# Shaping a nanobody interface against YabP

The target is YabP, a sporulation protein from an unclassified *Candidatus* Arthromitus; the sequence used may represent a single domain.

Target sequence: MEHKKDNSTELTKKSNILLENRRNISISGVFEVLSFDDEKVTLNTVLKKLEIIGNNLKISKLDLKNGEISITGNINECRYLDDKKVKSEKSKFSLVKKLLGKNK

Starting nanobody: QVQLQESGGGLVQPGGSLRLSCAASGSIFGIYIMGWYRQVPGKERELVATILSGGYTSFADSARGRFTISRGNAKNTVYLQMNNLKPEDTAVYYCWSLRDGSTGSQTWGQGTQVTVSS

The predicted pose of the binder on its target:
Amino acid sequence: MEHKKDNSTELTKKSNILLENRRNISISGVFEVLSFDDEKVTLNTVLKKLEIIGNNLKISKLDLKNGEISITGNINECRYLDDKKVKSEKSKFSLVKKLLGKNK
Amino acid sequence: QVQLQESGGGLVQPGGSLRLSCAASGSIFGIYIMGWYRQVPGKERELVATILSGGYTSFADSARGRFTISRGNAKNTVYLQMNNLKPEDTAVYYCWSLRDGSTGSQTWGQGTQVTVSS
């Protein structure tokens, strides 16, 4: 098994999550914001993609140079998204069929 | 500091269209997200649409399918195209930006009134 990422990279990279009163979540190890709306924020982190689900979500601080973000709102769910290529193929096929059906 | 200037609001009949513009000036380097919120008196501001620096867009359910958000050639201007307007779209629309940096992350415009009435 060969990996381009070595163990020292994984061991030295950290991503922490601090959830305060379910109203404020601070995350480190963030590379970029992938999407943002009032119910969902999706982040690319050193530990894979992270999805924050809630209501009235606002980004209160963004400092990607230091890999940090703070989000306020009503926080319901925080989940990591692993690679799901098999499901993506089915989703792509379903999307293509939907677009072809629009040719009506 | 970033300054945001909205334009394009006004009175329109139901079913009509408006195009809002927002120009950012000042310390615009590092703006990562731009977007639009709206507010009806007595209610919280609600997100309408966002556009990220990479070009990805997101919309609130109330706007999806009727509104589009785009960026101008200079990437410091954002447009909200609003089609098939309804009376419930009546609100003050605020341009909003989020800058990547350690302090002063977000900026609000002064707002532009949109009124949908026959």

The site comprises the target's strands Glu32–Asp37 and Lys58–Asp63 and the loop residues following each. The 118-residue nanobody meets it with all three complementarity-determining regions (CDRs) and part of its framework. Numbering is sequential along each chain rather than by an antibody scheme, and every mutation is in the binder. All structures and binding outcomes here are computed, and none has been tested experimentally.

## CDR3 and the aromatic residue of CDR1

Round 1 tests p.Ser105Asp in CDR3, where the serine hydrogen-bonds to the backbone of target Leu62. Swapped into the starting design, the change makes no appreciable difference to predicted binding. The aspartate has no persistent contact, which suggests that the hydrogen bond is dispensable. The starting design is retained.

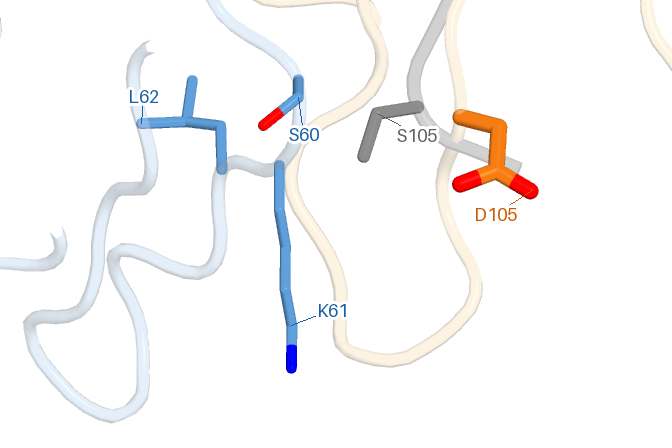
The p.Ser105Asp mutation near target Lys61 and Leu62, with the old side chain in gray, the new in orange and target residues in blue. In every panel, a dashed line is a polar contact in that particular model; only those that persist from model to model count as bonds in the text.

Round 2 tests p.Tyr32Leu + p.Leu52Ile. Tyr32 in CDR1 hydrogen-bonds to the backbone of target Val33 and rests against Val33, Leu62 and Leu64; Leu52 in CDR2 touches target Val33 and Leu34. The pair is expected to lower affinity and is dropped. The variant cannot be placed reliably on the target. Both replacements are hydrophobic, so shape or the missing hydroxyl may be responsible.

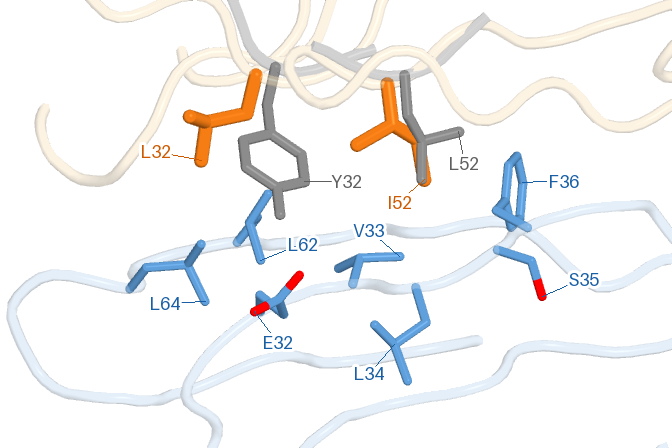
The p.Tyr32Leu + p.Leu52Ile mutations beside target Val33, Leu34, Leu62 and Leu64.

Round 3 introduces p.Ser58Leu + p.Asp100Pro. The binder's Ser58 grazes target Ser35, Phe36 and Asp37. Asp100 lies against target Leu64 and hydrogen-bonds to its backbone, close to the like charge of target Asp63. Set against the starting design, the variant is a far weaker predicted binder and is discarded. Its position is uncertain. Proline would remove the hydrogen-bonding carboxylate and constrain CDR3, although the leucine may also contribute.

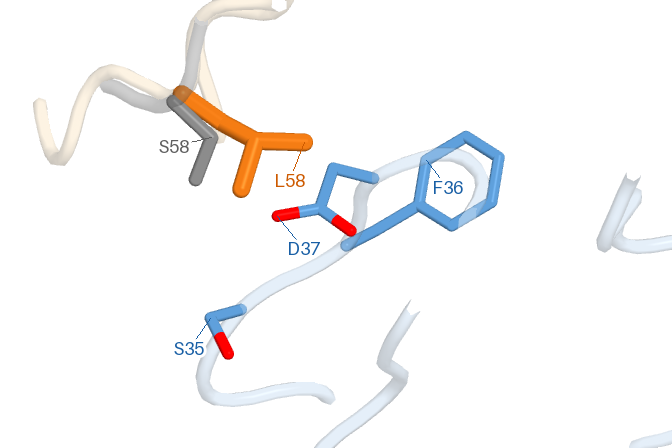
The p.Ser58Leu mutation near target Ser35, Phe36 and Asp37, with the variant superimposed on the earlier design's pose.

Round 4 combines p.Tyr32Trp + p.Tyr56Leu. Tyr32 covers the target's Val33–Leu62–Leu64 patch, whereas Tyr56 in CDR2 only brushes target Leu34. Modelled binding moves sharply downward, and neither mutation is kept. No dependable complex emerges. The larger indole may fit the patch poorly, but its effect cannot be separated from that of the leucine.

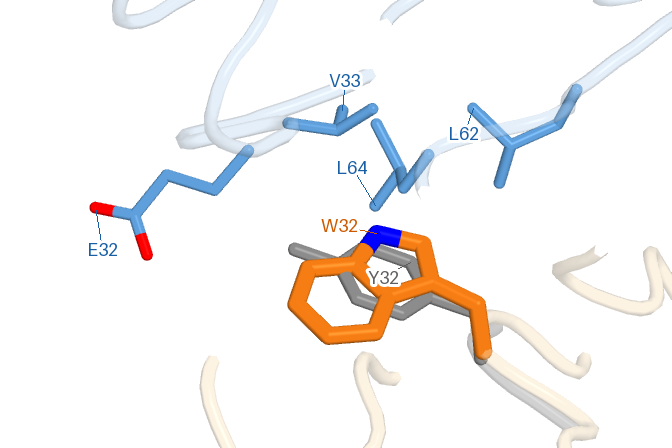
The p.Tyr32Trp mutation beside target Val33, Leu62 and Leu64.

## The backbone pairing and the Phe36 patch

Round 5 tests p.Gly101Ser in CDR3, where the glycine forms a backbone-to-backbone hydrogen bond with target Leu62. Swapped into the starting design, the change boosts predicted binding, and the variant becomes the best design so far. Serine makes the same bond, so this contact does not explain the gain. Being less flexible than glycine, it may help hold the loop in its bound shape.

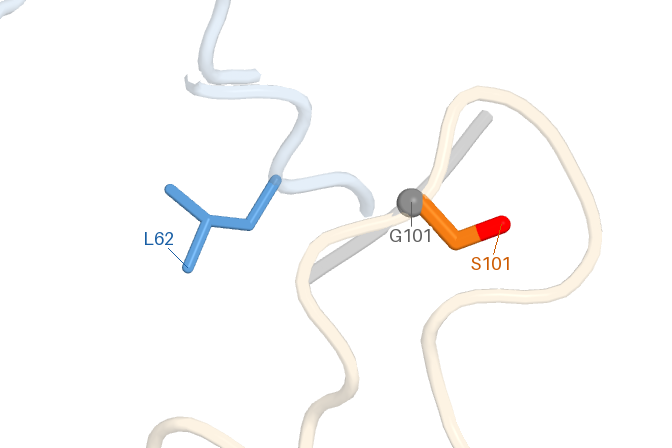
The p.Gly101Ser mutation next to target Leu62.

Round 6 tests p.Thr50Arg + p.Gln106Asn. Thr50 in CDR2 presses against target Phe36 and hydrogen-bonds to its backbone; Gln106 in CDR3 lightly touches target Ile59 and Ser60. The pair is expected to lower affinity greatly and is not retained. The binding geometry becomes uncertain. A long, charged arginine plausibly crowds the space beside Phe36, though it is not tested alone.

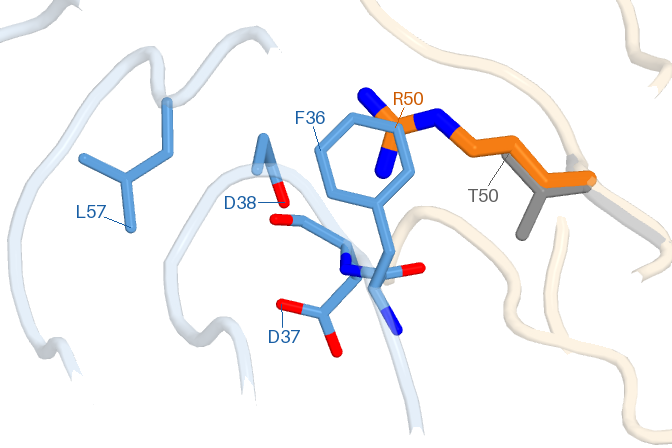
The p.Thr50Arg mutation near target Phe36, Asp37 and Asp38, with the variant overlaid on the earlier design's pose.

Round 7 makes the single mutation p.Asp100Glu, at the residue that touches target Leu64 and bonds to its backbone. Against the best design so far, the variant is a much weaker predicted binder, and aspartate stays. No reliable pose is found. Because the charge is unchanged, the likely cause is geometry: an extra methylene may carry the carboxylate beyond its hydrogen-bonding position.

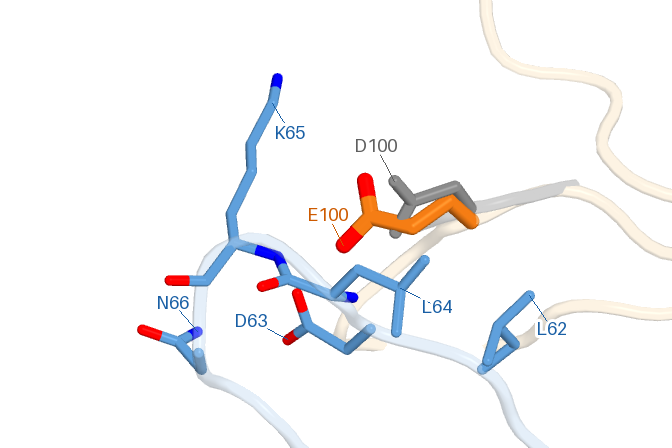
The p.Asp100Glu mutation near target Asp63 and Leu64, with the variant placed on the earlier design's pose.

## Around target Leu62

Round 8 pairs p.Tyr32Val + p.Gln106Thr. The tyrosine spans target Val33, Leu62 and Leu64, while the glutamine skims target Ile59 and Ser60. Modelled binding moves neither clearly up nor down, so the pair is not adopted. Valine reaches only Leu62, and the binder's Leu52 loses contact with target Val33, but threonine settles against Ser60. That contact might offset the losses.

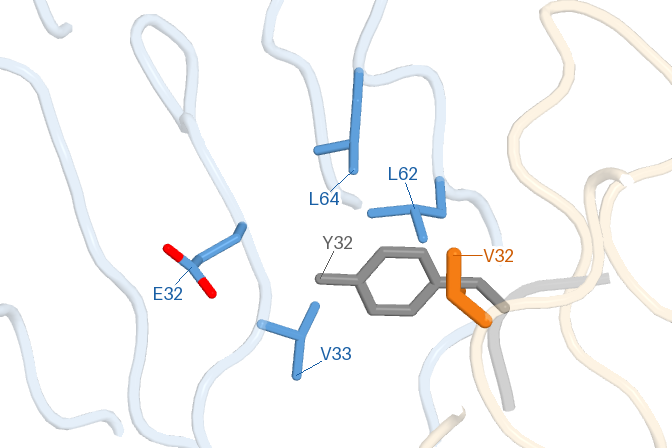
The p.Tyr32Val mutation beside target Val33, Leu62 and Leu64.

Round 9 tests p.Ser101Gly + p.Ser105Tyr. Ser101 pairs with the backbone of target Leu62; in the current design, Ser105 also bonds to that backbone and touches target Lys61. Swapped into the best design so far, the pair impairs predicted binding and is dropped. Glycine preserves the backbone pairing, while tyrosine finds no lasting contact. Undoing round 5 probably accounts for some of the decline, since losing the contact at position 105 was tolerated in round 1.

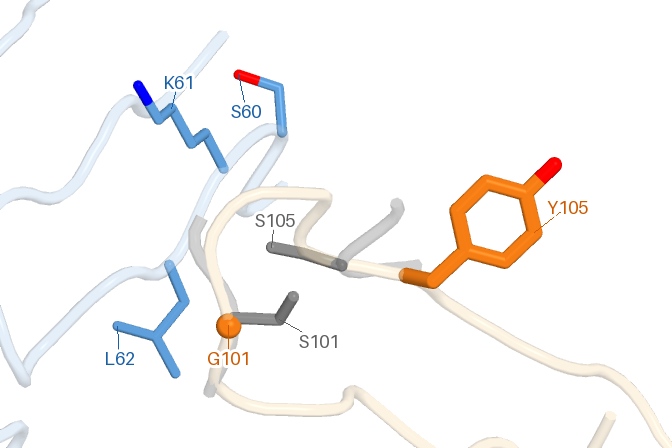
The p.Ser101Gly + p.Ser105Tyr mutations near target Ser60, Lys61 and Leu62.

Round 10 tests p.Tyr32Ile alone, replacing the ring that covers target Val33, Leu62 and Leu64 and bonds to the Val33 backbone. The mutation is expected to lower affinity, and tyrosine stays. Isoleucine touches only Leu62. Lost coverage and the lost hydrogen bond are plausible causes, although valine gave up the same contacts in round 8, where the accompanying threonine may have compensated.

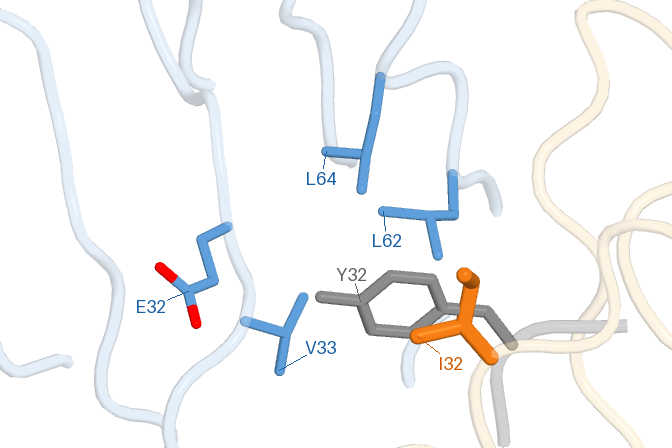
The p.Tyr32Ile mutation beside target Val33, Leu62 and Leu64.

Round 11 combines p.Leu98Ala + p.Asp100Glu. Leu98 in CDR3 nestles against target Ile59 and Leu62, and Asp100 engages target Leu64. Compared with the best design so far, the variant is a far weaker predicted binder and is set aside. Its placement is unreliable. Alanine would reduce hydrophobic packing, but glutamate alone caused a large drop in round 7, so the importance of Leu98 remains unresolved.

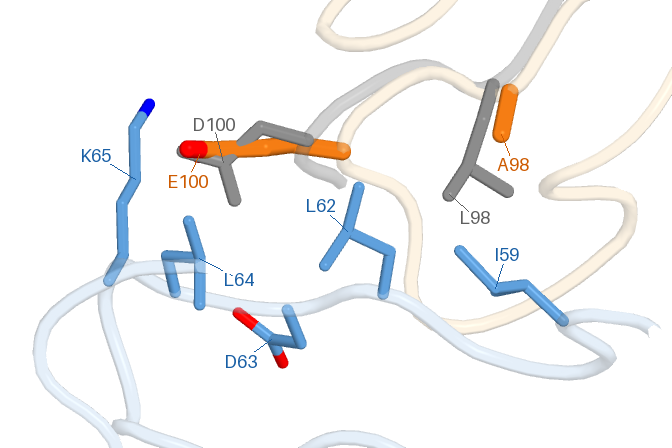
The p.Leu98Ala + p.Asp100Glu mutations near target Ile59, Leu62, Asp63 and Leu64.

Round 12 introduces p.Ile33Trp + p.Arg99Leu. The binder's Ile33 in CDR1 lies against target Phe36, and Arg99 in CDR3 just brushes target Leu62. Modelled binding moves steeply downward, and the pair is discarded. No convincing complex forms. Tryptophan may be too bulky beside Phe36, though a contribution from the leucine cannot be excluded.

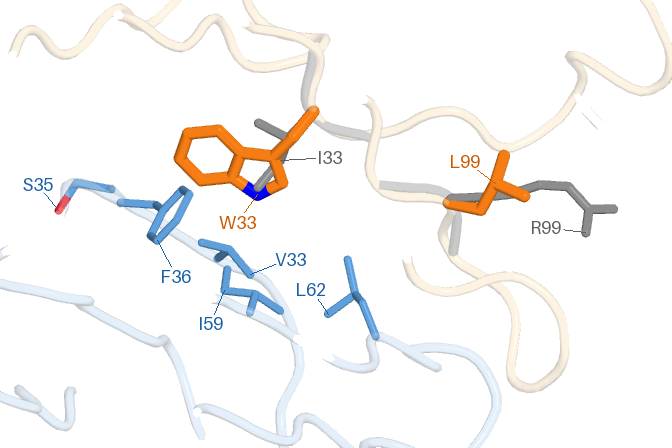
The p.Ile33Trp + p.Arg99Leu mutations near target Phe36 and Leu62, with the variant superimposed on the earlier design's pose.

## The edges of CDR2 and CDR3

Round 13 tests p.Tyr56Ser + p.Gln106Asp. In the current design Tyr56 has no persistent target contact, and Gln106 only grazes target Ile59 and Ser60. Swapped in together, the mutations boost predicted binding, giving a new best design so far. Serine lightly touches target Leu34, and aspartate forms a salt bridge with target Lys58. The charge pair is the more obvious explanation, but neither mutation is isolated.

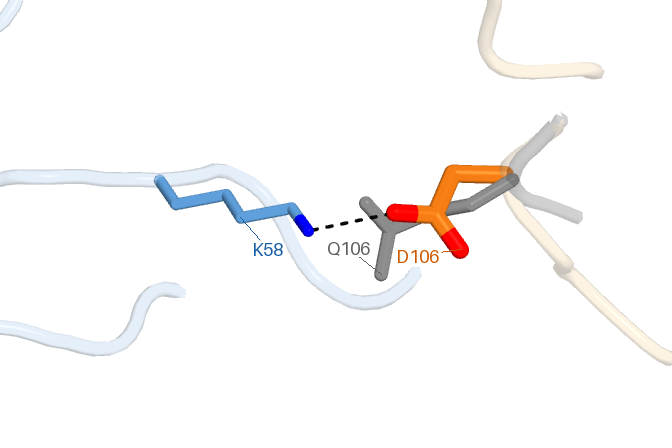
The p.Gln106Asp mutation beside target Lys58, with the earlier binder superimposed on the variant's pose.

Round 14 tests p.Tyr32Asp + p.Gly54Ala. Tyr32 still covers its hydrophobic patch and bonds to target Val33; Gly54 in CDR2 makes no regular contact. The pair is expected to reduce affinity substantially and is dropped. The new aspartate touches only target Leu62, and alanine gains no contact. The binder's Asp100 now also meets Leu62. Placing a charge against a nonpolar surface, while losing the ring's coverage, probably explains much of the decline.

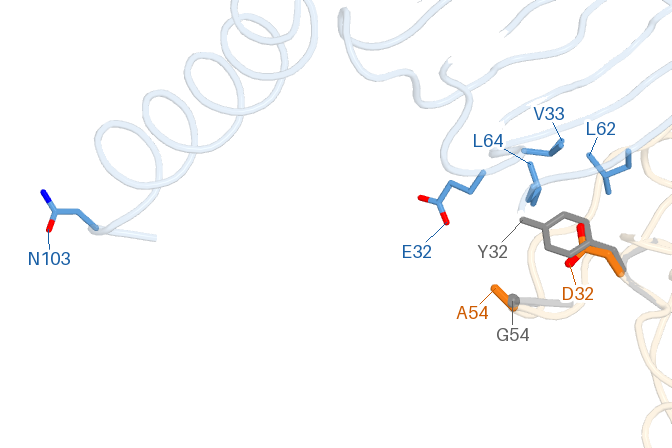
The p.Tyr32Asp + p.Gly54Ala mutations with target Val33, Leu62 and Leu64.

Round 15 pairs p.Ser101Gly + p.Asp106Ser. Ser101 bonds to target Leu62 through its backbone, and Asp106 forms the salt bridge with target Lys58. Set against the best design so far, the variant is a weaker predicted binder and is not kept. The backbone bond survives, but Ser106 has no stable contact. Both greater loop flexibility and the missing charge pair may contribute.

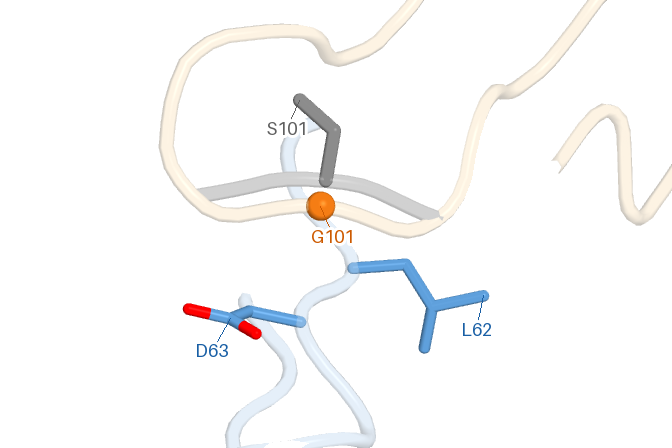
The p.Ser101Gly mutation near target Leu62 and Asp63.

Round 16 combines p.Gly54Ser + p.Arg99Glu. Gly54 has no consistent target contact, and Arg99 scarcely reaches target Leu62. Modelled binding moves upward, and both mutations are carried forward. Ser54 still makes no steady contact and Glu99 only skims Leu62, so direct contacts do not explain the gain. Loop conformation or overall charge could be involved.

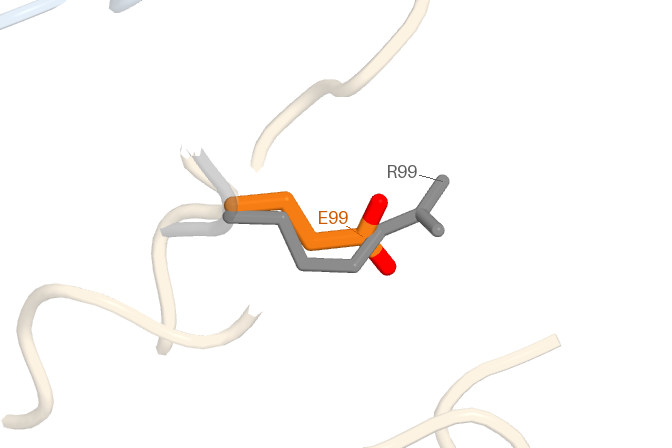
The p.Arg99Glu mutation, with no target residue close enough to be drawn.

## The assembled interface

The best design overall carries p.Gly54Ser + p.Tyr56Ser + p.Arg99Glu + p.Gly101Ser + p.Gln106Asp. Its predicted binding is far better than that of the starting nanobody, and its interface is modelled with confidence. In this complex, Ser56 hydrogen-bonds to the backbone of target Leu34, and the binder's Trp96 and Trp108 flank target Lys58.

Final nanobody: QVQLQESGGGLVQPGGSLRLSCAASGSIFGIYIMGWYRQVPGKERELVATILSSGSTSFADSARGRFTISRGNAKNTVYLQMNNLKPEDTAVYYCWSLEDSSTGSDTWGQGTQVTVSS

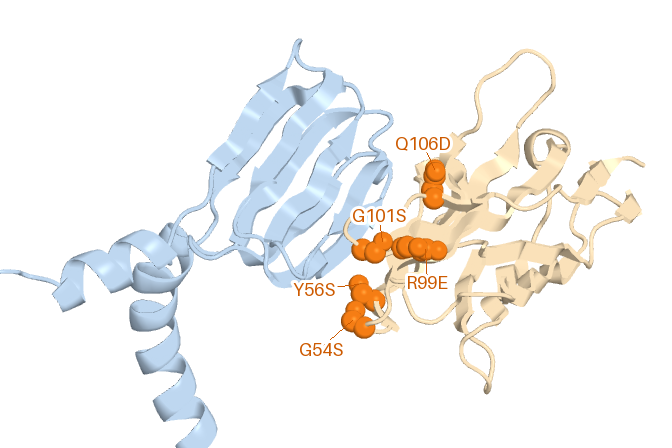
The whole final complex, with the target in pale blue, the binder in pale orange and side chains that differ from the start as orange spheres.

## What YabP asks of a binder

The predictions favor close coverage of two hydrophobic patches. Target Phe36 is met by the binder's Ile33, Leu47, Thr50 and Trp96, with the small hydroxyl-bearing Thr50 also bonding to its backbone. The target's Val33–Leu62–Leu64 patch suits tyrosine at binder position 32, which combines a broad ring with a hydrogen bond. No replacement improves on it, and only valine, accompanied by Thr106, draws level. Leucines at binder positions 52 and 98 extend the nonpolar packing.

In CDR3, the predictions favor a short aspartate at 100 for the backbone of target Leu64, despite the nearby Asp63, and serine over glycine at 101. Aspartate at 106 appears well suited to target Lys58, while the hydrogen bond from position 105 seems optional. Ser54, Ser56 and Glu99 belong to favorable pairs, but their individual value is unknown.

The clearest changes to avoid are lengthening Asp100 to glutamate and replacing Tyr32 with isoleucine, since each lowers predicted binding on its own. Paired mutations also caution against proline at 100, tryptophan or a negative charge at 32, and bulky residues at binder positions 33 and 50 beside target Phe36.